Interviewer: The target is a helix-turn-helix domain-containing protein from Gardnerella: MGTVSKLYVGHITSTTPLSVSVVTAMEMLGYKDRRSVLKLVYQGKLKASRPTGRKILIDYDSLVKLVKGEEK

The starting design is a 77-residue minibinder: SPSEEADNIAFIITERVPKAIGAPEAFDKVFDAGSEALKKGPDAFVKTAVKVLSKLVSPEKVKIGEKVAKEAIKDLS

Co-folded model of the target and the binder:
């Protein structure tokens, strides 16, 4: 009983991602082109990281801020 | 996916080029053409980047852009 409650609370609190893929960011923004997302990164409108040097991850907080109406 | 990886790699390589040659307006064209070319490999990327840059900047800056693109590719390998 307590284990199930802890698991649900843990899953709820741990479901906010730190970062998302470029494809996921594209889908969340409603764009149809990955390059449009990457151009926003180049413009400084989205924050990104490269943890392995070849992979680009979009900072989740910056994506939320853009969606909330800081988007041009 | 292979297409997502190609776009990401093209971005990583391209973002160095406009800064190195002082031509921020070159980013979009090099990135778009380079991303498509990268599907054929890094040599195709470099050849395409040189072709695009030759229409936008001086021959000296094209050589710098080519060198920077090759260095970026080497850093990823």
């Amino acid at each position: 009983m307590g284990t199930v409650s802890k698991l649900y609370v843990g899953h709820i609190t741990s479901t906010t991602p730190l970062s998302v893929s470029v494809v996921t960011a594209m889908e969340m923004l409603g764009y149809k082109d990955r390059r449009s997302v990457l151009k926003l990164v180049y413009q400084g409108k989205l924050k990104a990281s490269r943890p392995t040097g070849r992979k680009i991850l979009i900072d989740y907080d910056s994506l939320v801020k853009l969606v909330k109406g800081e988007e041009k | 996916s292979p297409s997502e990886e190609a776009d990401n790699i093209a971005f990583i390589i391209t973002e160095r080029v406009p800064k190195a040659i002082g031509a921020p307006e070159a980013f979009d064209k090099v990135f778009d053409a380079g991303s498509e070319a990268l599907k054929k490999g890094p040599d195709a990327f470099v050849k395409t980047a040189v072709k695009v840059l030759s229409k936008l900047v001086s021959p000296e800056k094209v050589k710098i852009g080519e060198k920077v693109a090759k260095e970026a590719i080497k850093d990823l390998s």

Where do they meet?

Designer: At a target patch formed by Leu38, Val41, Tyr42 and Ile56, bordered by arginines and lysines. The binder covers it mainly with its first two helices. All structures and binding effects here are predictions from modelled interfaces, not measurements. Each trial alters the reference, meaning the best design so far.

Interviewer: What does I12T/F31Y do?

Designer: Binder Ile12, in helix 1, rests against target Arg50, Arg54 and Ile56, and binder Phe31, in helix 2, against target Arg35, Leu38 and Lys39. The pair ranks far lower, with no reliable placement. Both substitutions add hydroxyls that may disturb nonpolar packing, but either could be responsible.

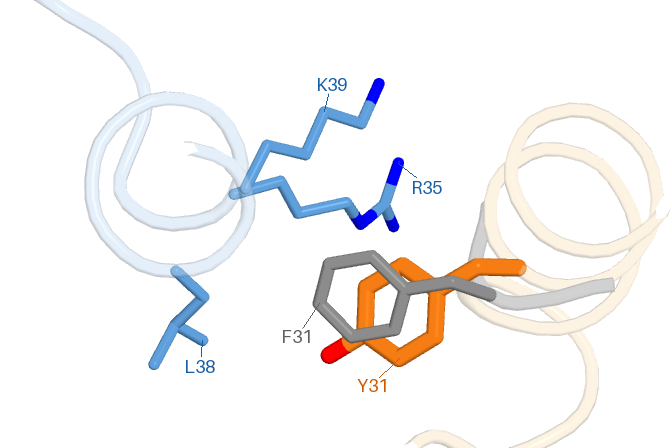
F31Y, overlaid on the earlier pose, with the old side chain gray, the new orange, and target Arg35, Leu38 and Lys39 blue. Here and below, any dashes link polar atoms that lie close in one sampled model; the text counts only contacts that most of the models share.

Interviewer: And G41S?

Designer: Binder Gly41 sits in a loop, without lasting target contact. Computed binding drops sharply, and the pose becomes uncertain. Contacts don't explain this; perhaps the turn needs glycine's backbone freedom.

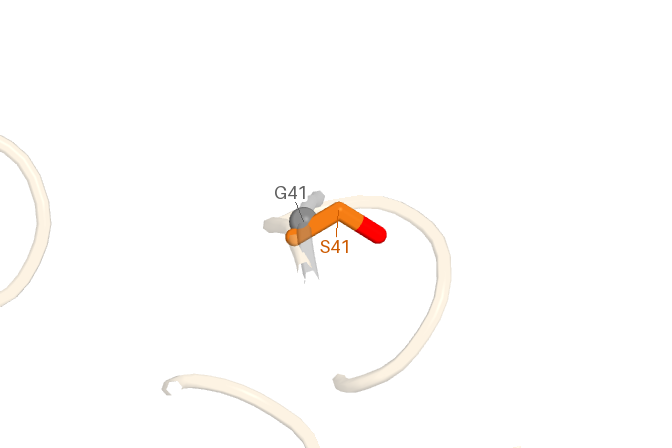
G41S, overlaid on the earlier pose, with no target residue nearby.

Interviewer: What about F27H/F31I, in helix 2?

Designer: Binder Phe27 lies against target Lys39 and Tyr42, and binder Phe31 against target Arg35, Leu38 and Lys39. The modelled interface deteriorates badly, leaving no dependable pose. At least one broad, nonpolar ring is probably needed here.

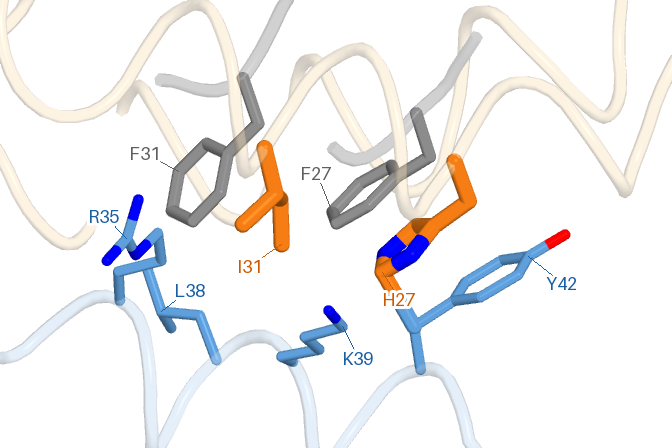
F27H/F31I with target Arg35, Leu38, Lys39 and Tyr42.

Interviewer: How does I9L fare?

Designer: Binder Ile9, in helix 1, only grazes target Arg54. Computed binding goes up, and this becomes the reference. Leucine settles against that arginine, perhaps because branching farther from the backbone suits the gap. Binder Asp7 also ends up near target Asp33, a like charge.

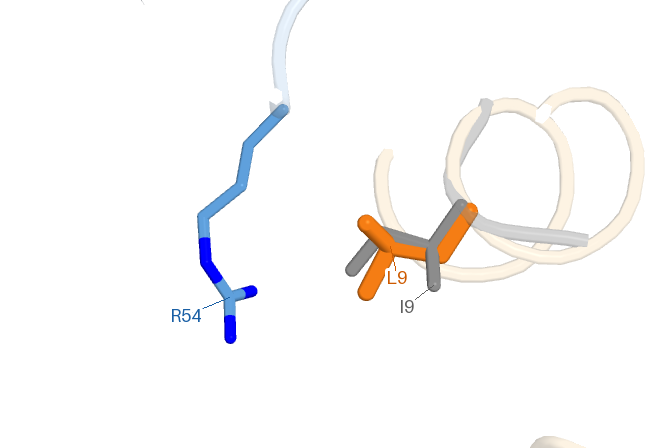
I9L with target Arg54.

Interviewer: And E4R/E5R, early in helix 1?

Designer: Binder Glu4 touches target Val23 and Arg34, while binder Glu5 forms a salt bridge with target Arg54. The variant ranks far lower and has no convincing pose. The positively charged site probably repels the added arginines.

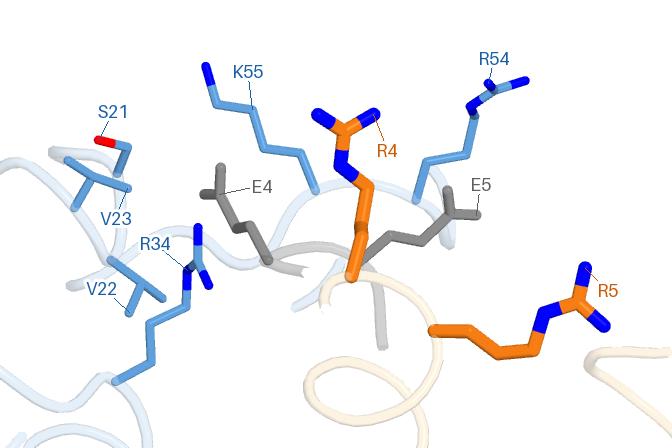
E4R/E5R with target Val23, Arg34, Arg54 and Lys55.

Interviewer: What happens with E5I/E15Q?

Designer: In the reference's first helix, Glu5 pairs with target Arg54, and Glu15 leans on target Tyr42. Computed binding falls steeply. Neither replacement keeps a stable contact, and the binder shifts, its Ser3 and Glu4 losing contacts with target Arg34. Removing two negative charges may weaken attraction to the site.

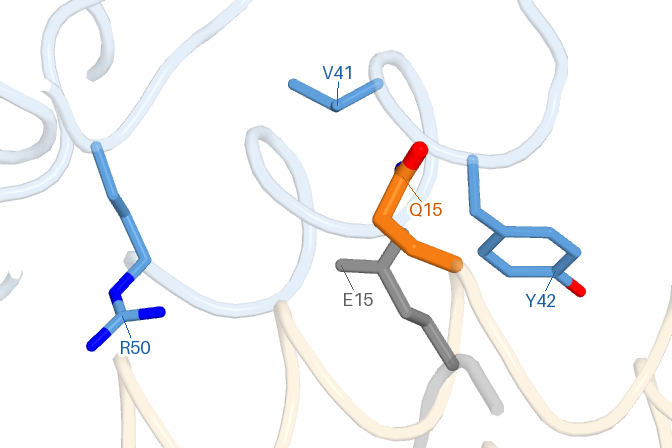
E15Q with target Val41, Tyr42 and Arg50.

Interviewer: And D28N?

Designer: Binder Asp28, in helix 2, touches target Lys39. The ranking hardly moves, so the reference stays. Asparagine keeps the contact, suggesting this particular charge is dispensable.

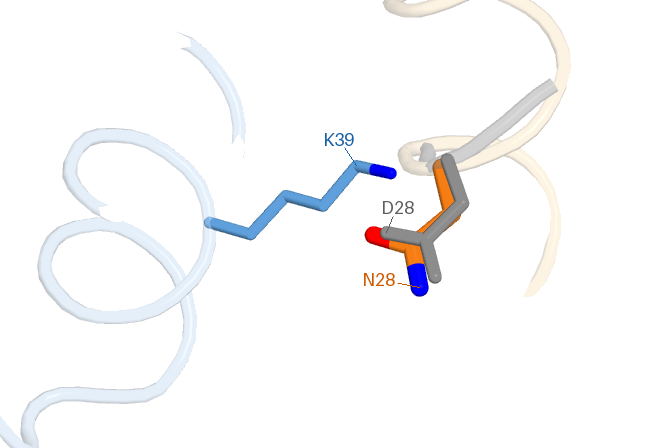
D28N with target Lys39.

Interviewer: What about E4W/D32E?

Designer: Binder Glu4 meets target Val23 and Arg34; binder Asp32, in helix 2, bridges to target Lys39. The modelled interface deteriorates greatly. Glutamate preserves that bridge, but tryptophan loses target Val23, and binder Asp7 and Glu36 lose contacts with target Arg35. Tryptophan's bulk or missing charge is a plausible cause, though neither substitution is tested alone.

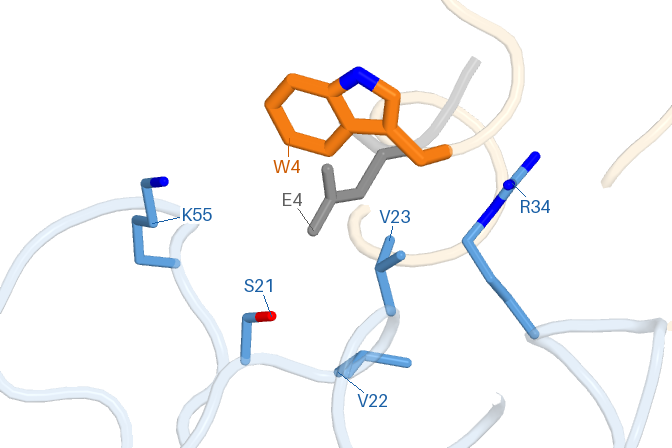
E4W with target Val23, Arg34 and Lys55.

Interviewer: And P18V?

Designer: Binder Pro18, in helix 1, lies against target Tyr42. Computed binding is about the same, and proline stays. Valine seems to offer the ring a similar small nonpolar surface, although the binder loses contacts elsewhere with target Arg35 and Lys39.

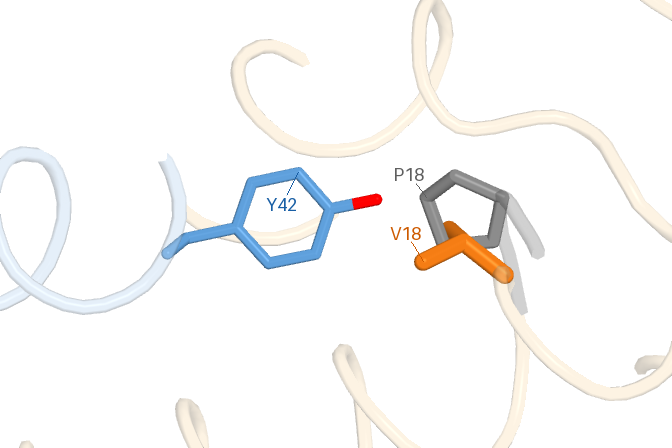
P18V with target Tyr42.

Interviewer: What does E25Q do?

Designer: Binder Glu25, in helix 2, has no regular target partner. The variant ranks level with the reference and is not kept. Glutamine finds no partner either, which probably explains the tie.

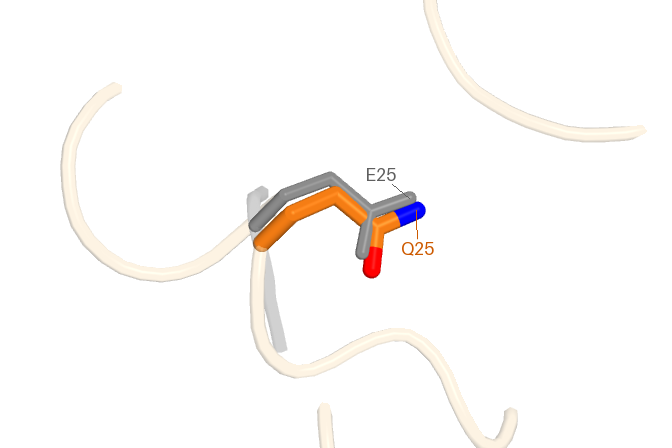
E25Q, with no target residue nearby.

Interviewer: How about I12N?

Designer: Binder Ile12 nestles among target Arg50, Arg54 and Ile56. Computed binding goes down. Asparagine hydrogen-bonds to target Arg50 and the Arg54 backbone, but gives up Ile56, while binder Glu5 and Asp7 lose salt bridges. The new bonds apparently cannot replace nonpolar packing, which also fits the threonine trial.

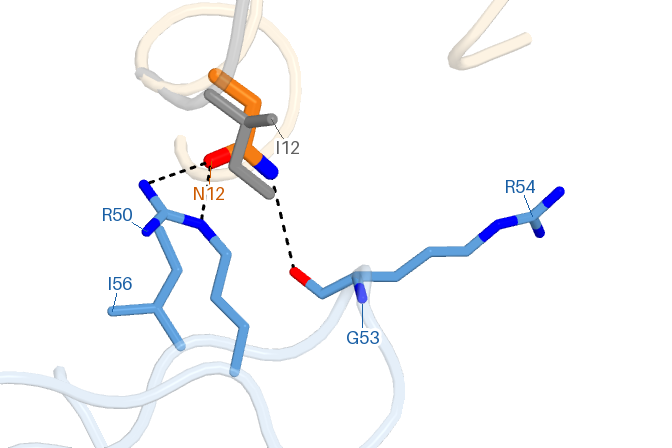
I12N with target Arg50, Gly53, Arg54 and Ile56.

Interviewer: And F11I/E15D, both in helix 1?

Designer: Binder Phe11 spans target Leu38, Val41, Tyr42 and Ile56, and binder Glu15 touches the same tyrosine. This ranks far lower, without a trustworthy pose. The smaller side chains may leave the patch poorly covered, though their effects can't be separated.

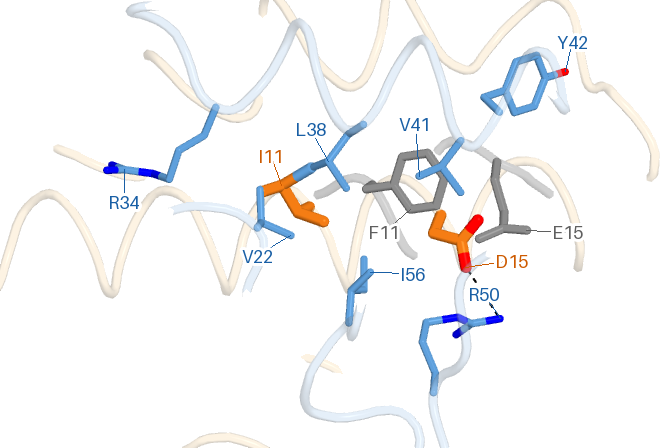
F11I/E15D with target Leu38, Val41, Tyr42 and Ile56.

Interviewer: What about E15K/A49L?

Designer: Binder Glu15 contacts target Tyr42, while binder Ala49, in helix 3, has no persistent target contact. The modelled interface holds steady, and neither substitution is adopted. Lysine still reaches the tyrosine and leucine stays off the interface, so negative charge at position 15 seems optional.

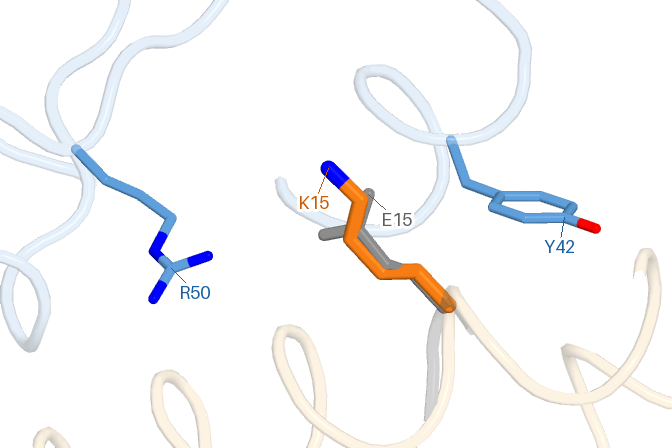
E15K with target Tyr42 and Arg50.

Interviewer: And E15I?

Designer: This replaces the same neighbour of target Tyr42. Computed binding plunges, and no clear pose emerges. Since lysine is tolerated, the position may want a long, flexible side chain with a charged tip, which branched, nonpolar isoleucine lacks.

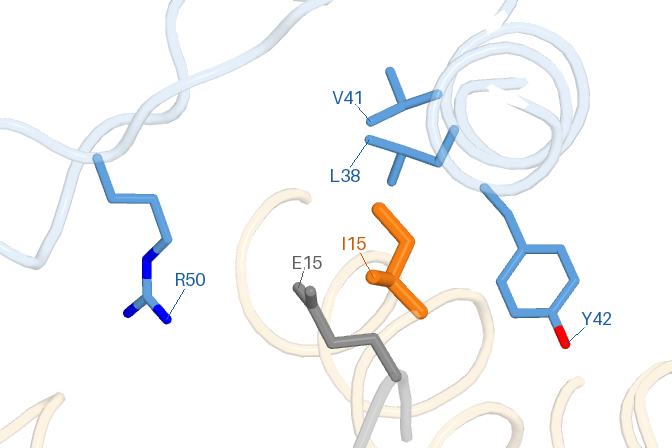
E15I with target Leu38, Val41, Tyr42 and Arg50.

Interviewer: How does S3E/F27W fare?

Designer: Binder Ser3, starting helix 1, hydrogen-bonds to target Arg34; binder Phe27 touches target Lys39 and Tyr42. The pair ranks far lower. Glutamate gains a salt bridge to that arginine, but tryptophan keeps only the tyrosine. The binder shifts, and its Glu4 and Glu5 lose contacts, probably outweighing the gains at its Asp7 and Asn8.

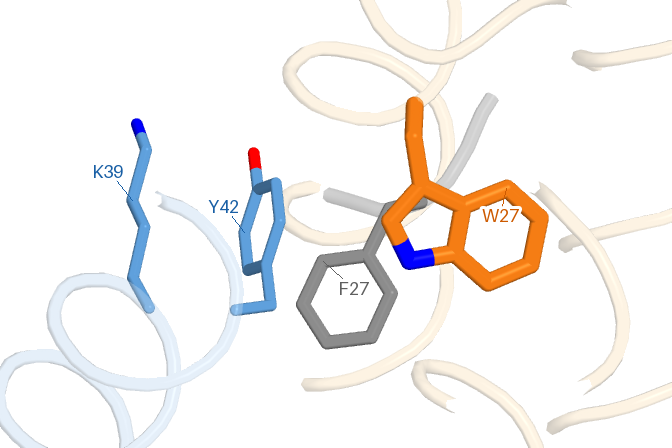
F27W with target Lys39 and Tyr42.

Interviewer: And D7W?

Designer: Binder Asp7, in helix 1, sits near target Asp33 and bridges to target Arg34 and Arg35. The modelled interface deteriorates severely, and placement becomes unreliable. Lost charge pairing or added bulk likely costs more than relieving the repulsion gains.

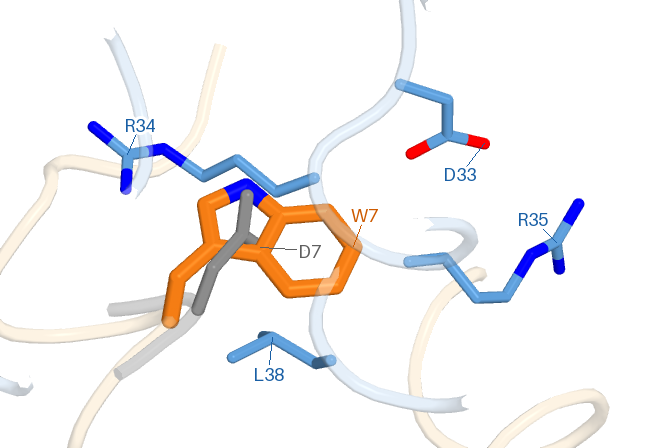
D7W with target Asp33, Arg34, Arg35 and Leu38.

Interviewer: What happens with N8V/D28H?

Designer: Binder Asn8, in helix 1, touches target Ile56, and binder Asp28 touches target Lys39. Computed binding goes far down, with no settled pose. Valine may suit the helix poorly, or histidine may crowd a spot that accepts asparagine.

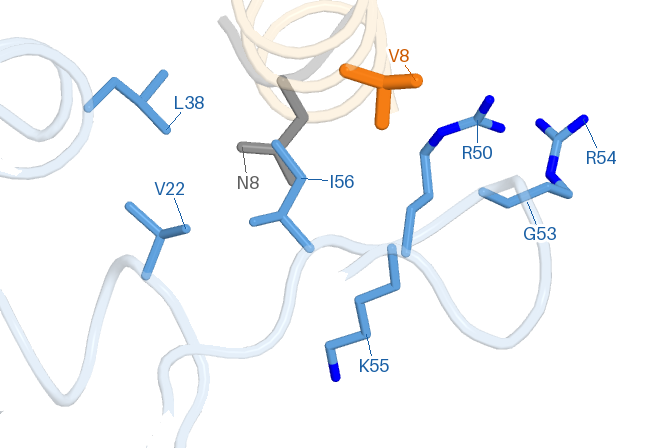
N8V with target Val22, Arg54, Lys55 and Ile56.

Interviewer: And L76I?

Designer: Binder Leu76, in helix 4, makes a backbone hydrogen bond to target Arg54. The ranking is essentially unchanged, so leucine remains. Isoleucine keeps the bond, presumably because it doesn't involve the binder's side chain.

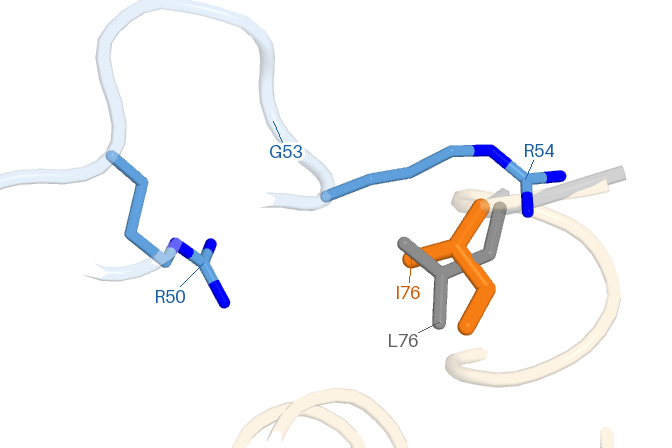
L76I with target Arg50, Gly53 and Arg54.

Interviewer: What about N8E/P42S?

Designer: Binder Asn8 touches target Ile56; binder Pro42, in helix 3, has no lasting target contact. The modelled interface improves, making this the reference. Glutamate lies against target Val22, Lys55 and Ile56, with a salt bridge to the lysine and a hydrogen bond to the isoleucine's backbone. Binder Glu4 also pairs with that lysine, though some contacts with target Arg35 go. Serine stays off the interface, so glutamate is the likelier cause, but no trial isolates it.

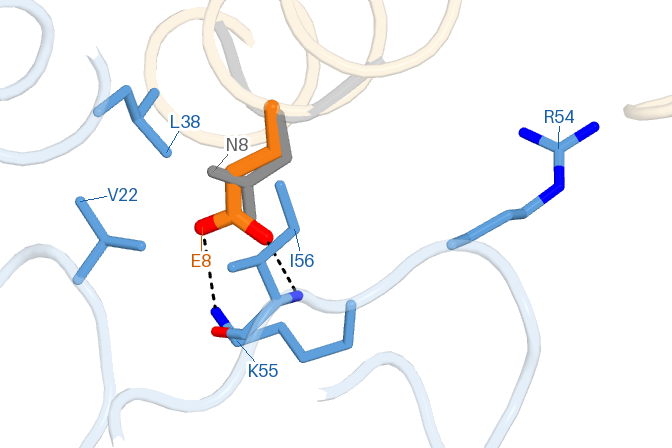
N8E with target Val22, Lys55 and Ile56.

Interviewer: Which design is best overall?

Designer: The one carrying N8E/I9L/P42S, which ranks far higher than the start and has a confidently predicted interface: SPSEEADELAFIITERVPKAIGAPEAFDKVFDAGSEALKKGSDAFVKTAVKVLSKLVSPEKVKIGEKVAKEAIKDLS

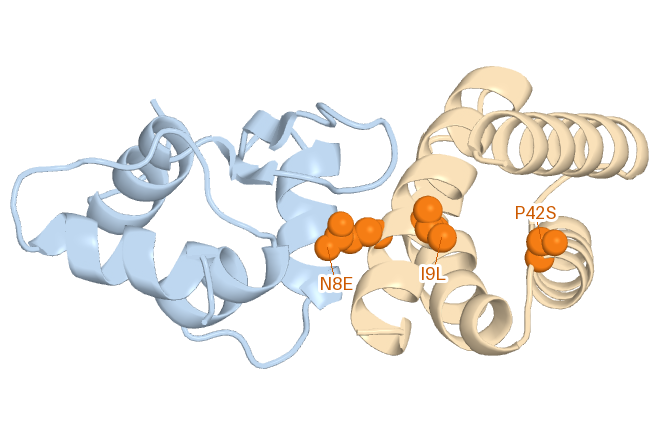
The final complex, target pale blue and binder pale orange, with the N8E/I9L/P42S side chains as orange spheres.

Interviewer: So what does this target want from a binder?

Designer: The predictions favor a nonpolar centre with an acidic rim. In the centre, binder Phe11 covers the hydrophobic patch and binder Ile12 reaches target Ile56. The binder's Phe27 and Phe31 lie along the target helix bearing Lys39, and its Leu9 meets target Arg54.

Around the rim, they favor binder Glu4 and Glu8 facing target Lys55, and binder Asp7, Asp32 and Glu36 facing target Arg34, Lys39 and Arg35, respectively. Binder position 15 appears to suit a long side chain of either charge against target Tyr42, while positions 18, 25, 28 and 76 tolerate the modest single substitutions tried.

They argue against polar residues at binder position 12, tryptophan at 7, isoleucine at 15 and serine in place of the loop's Gly41. With less certainty, because those substitutions come in pairs, they also disfavor replacing the interface phenylalanines or stripping negative charge from the start of helix 1.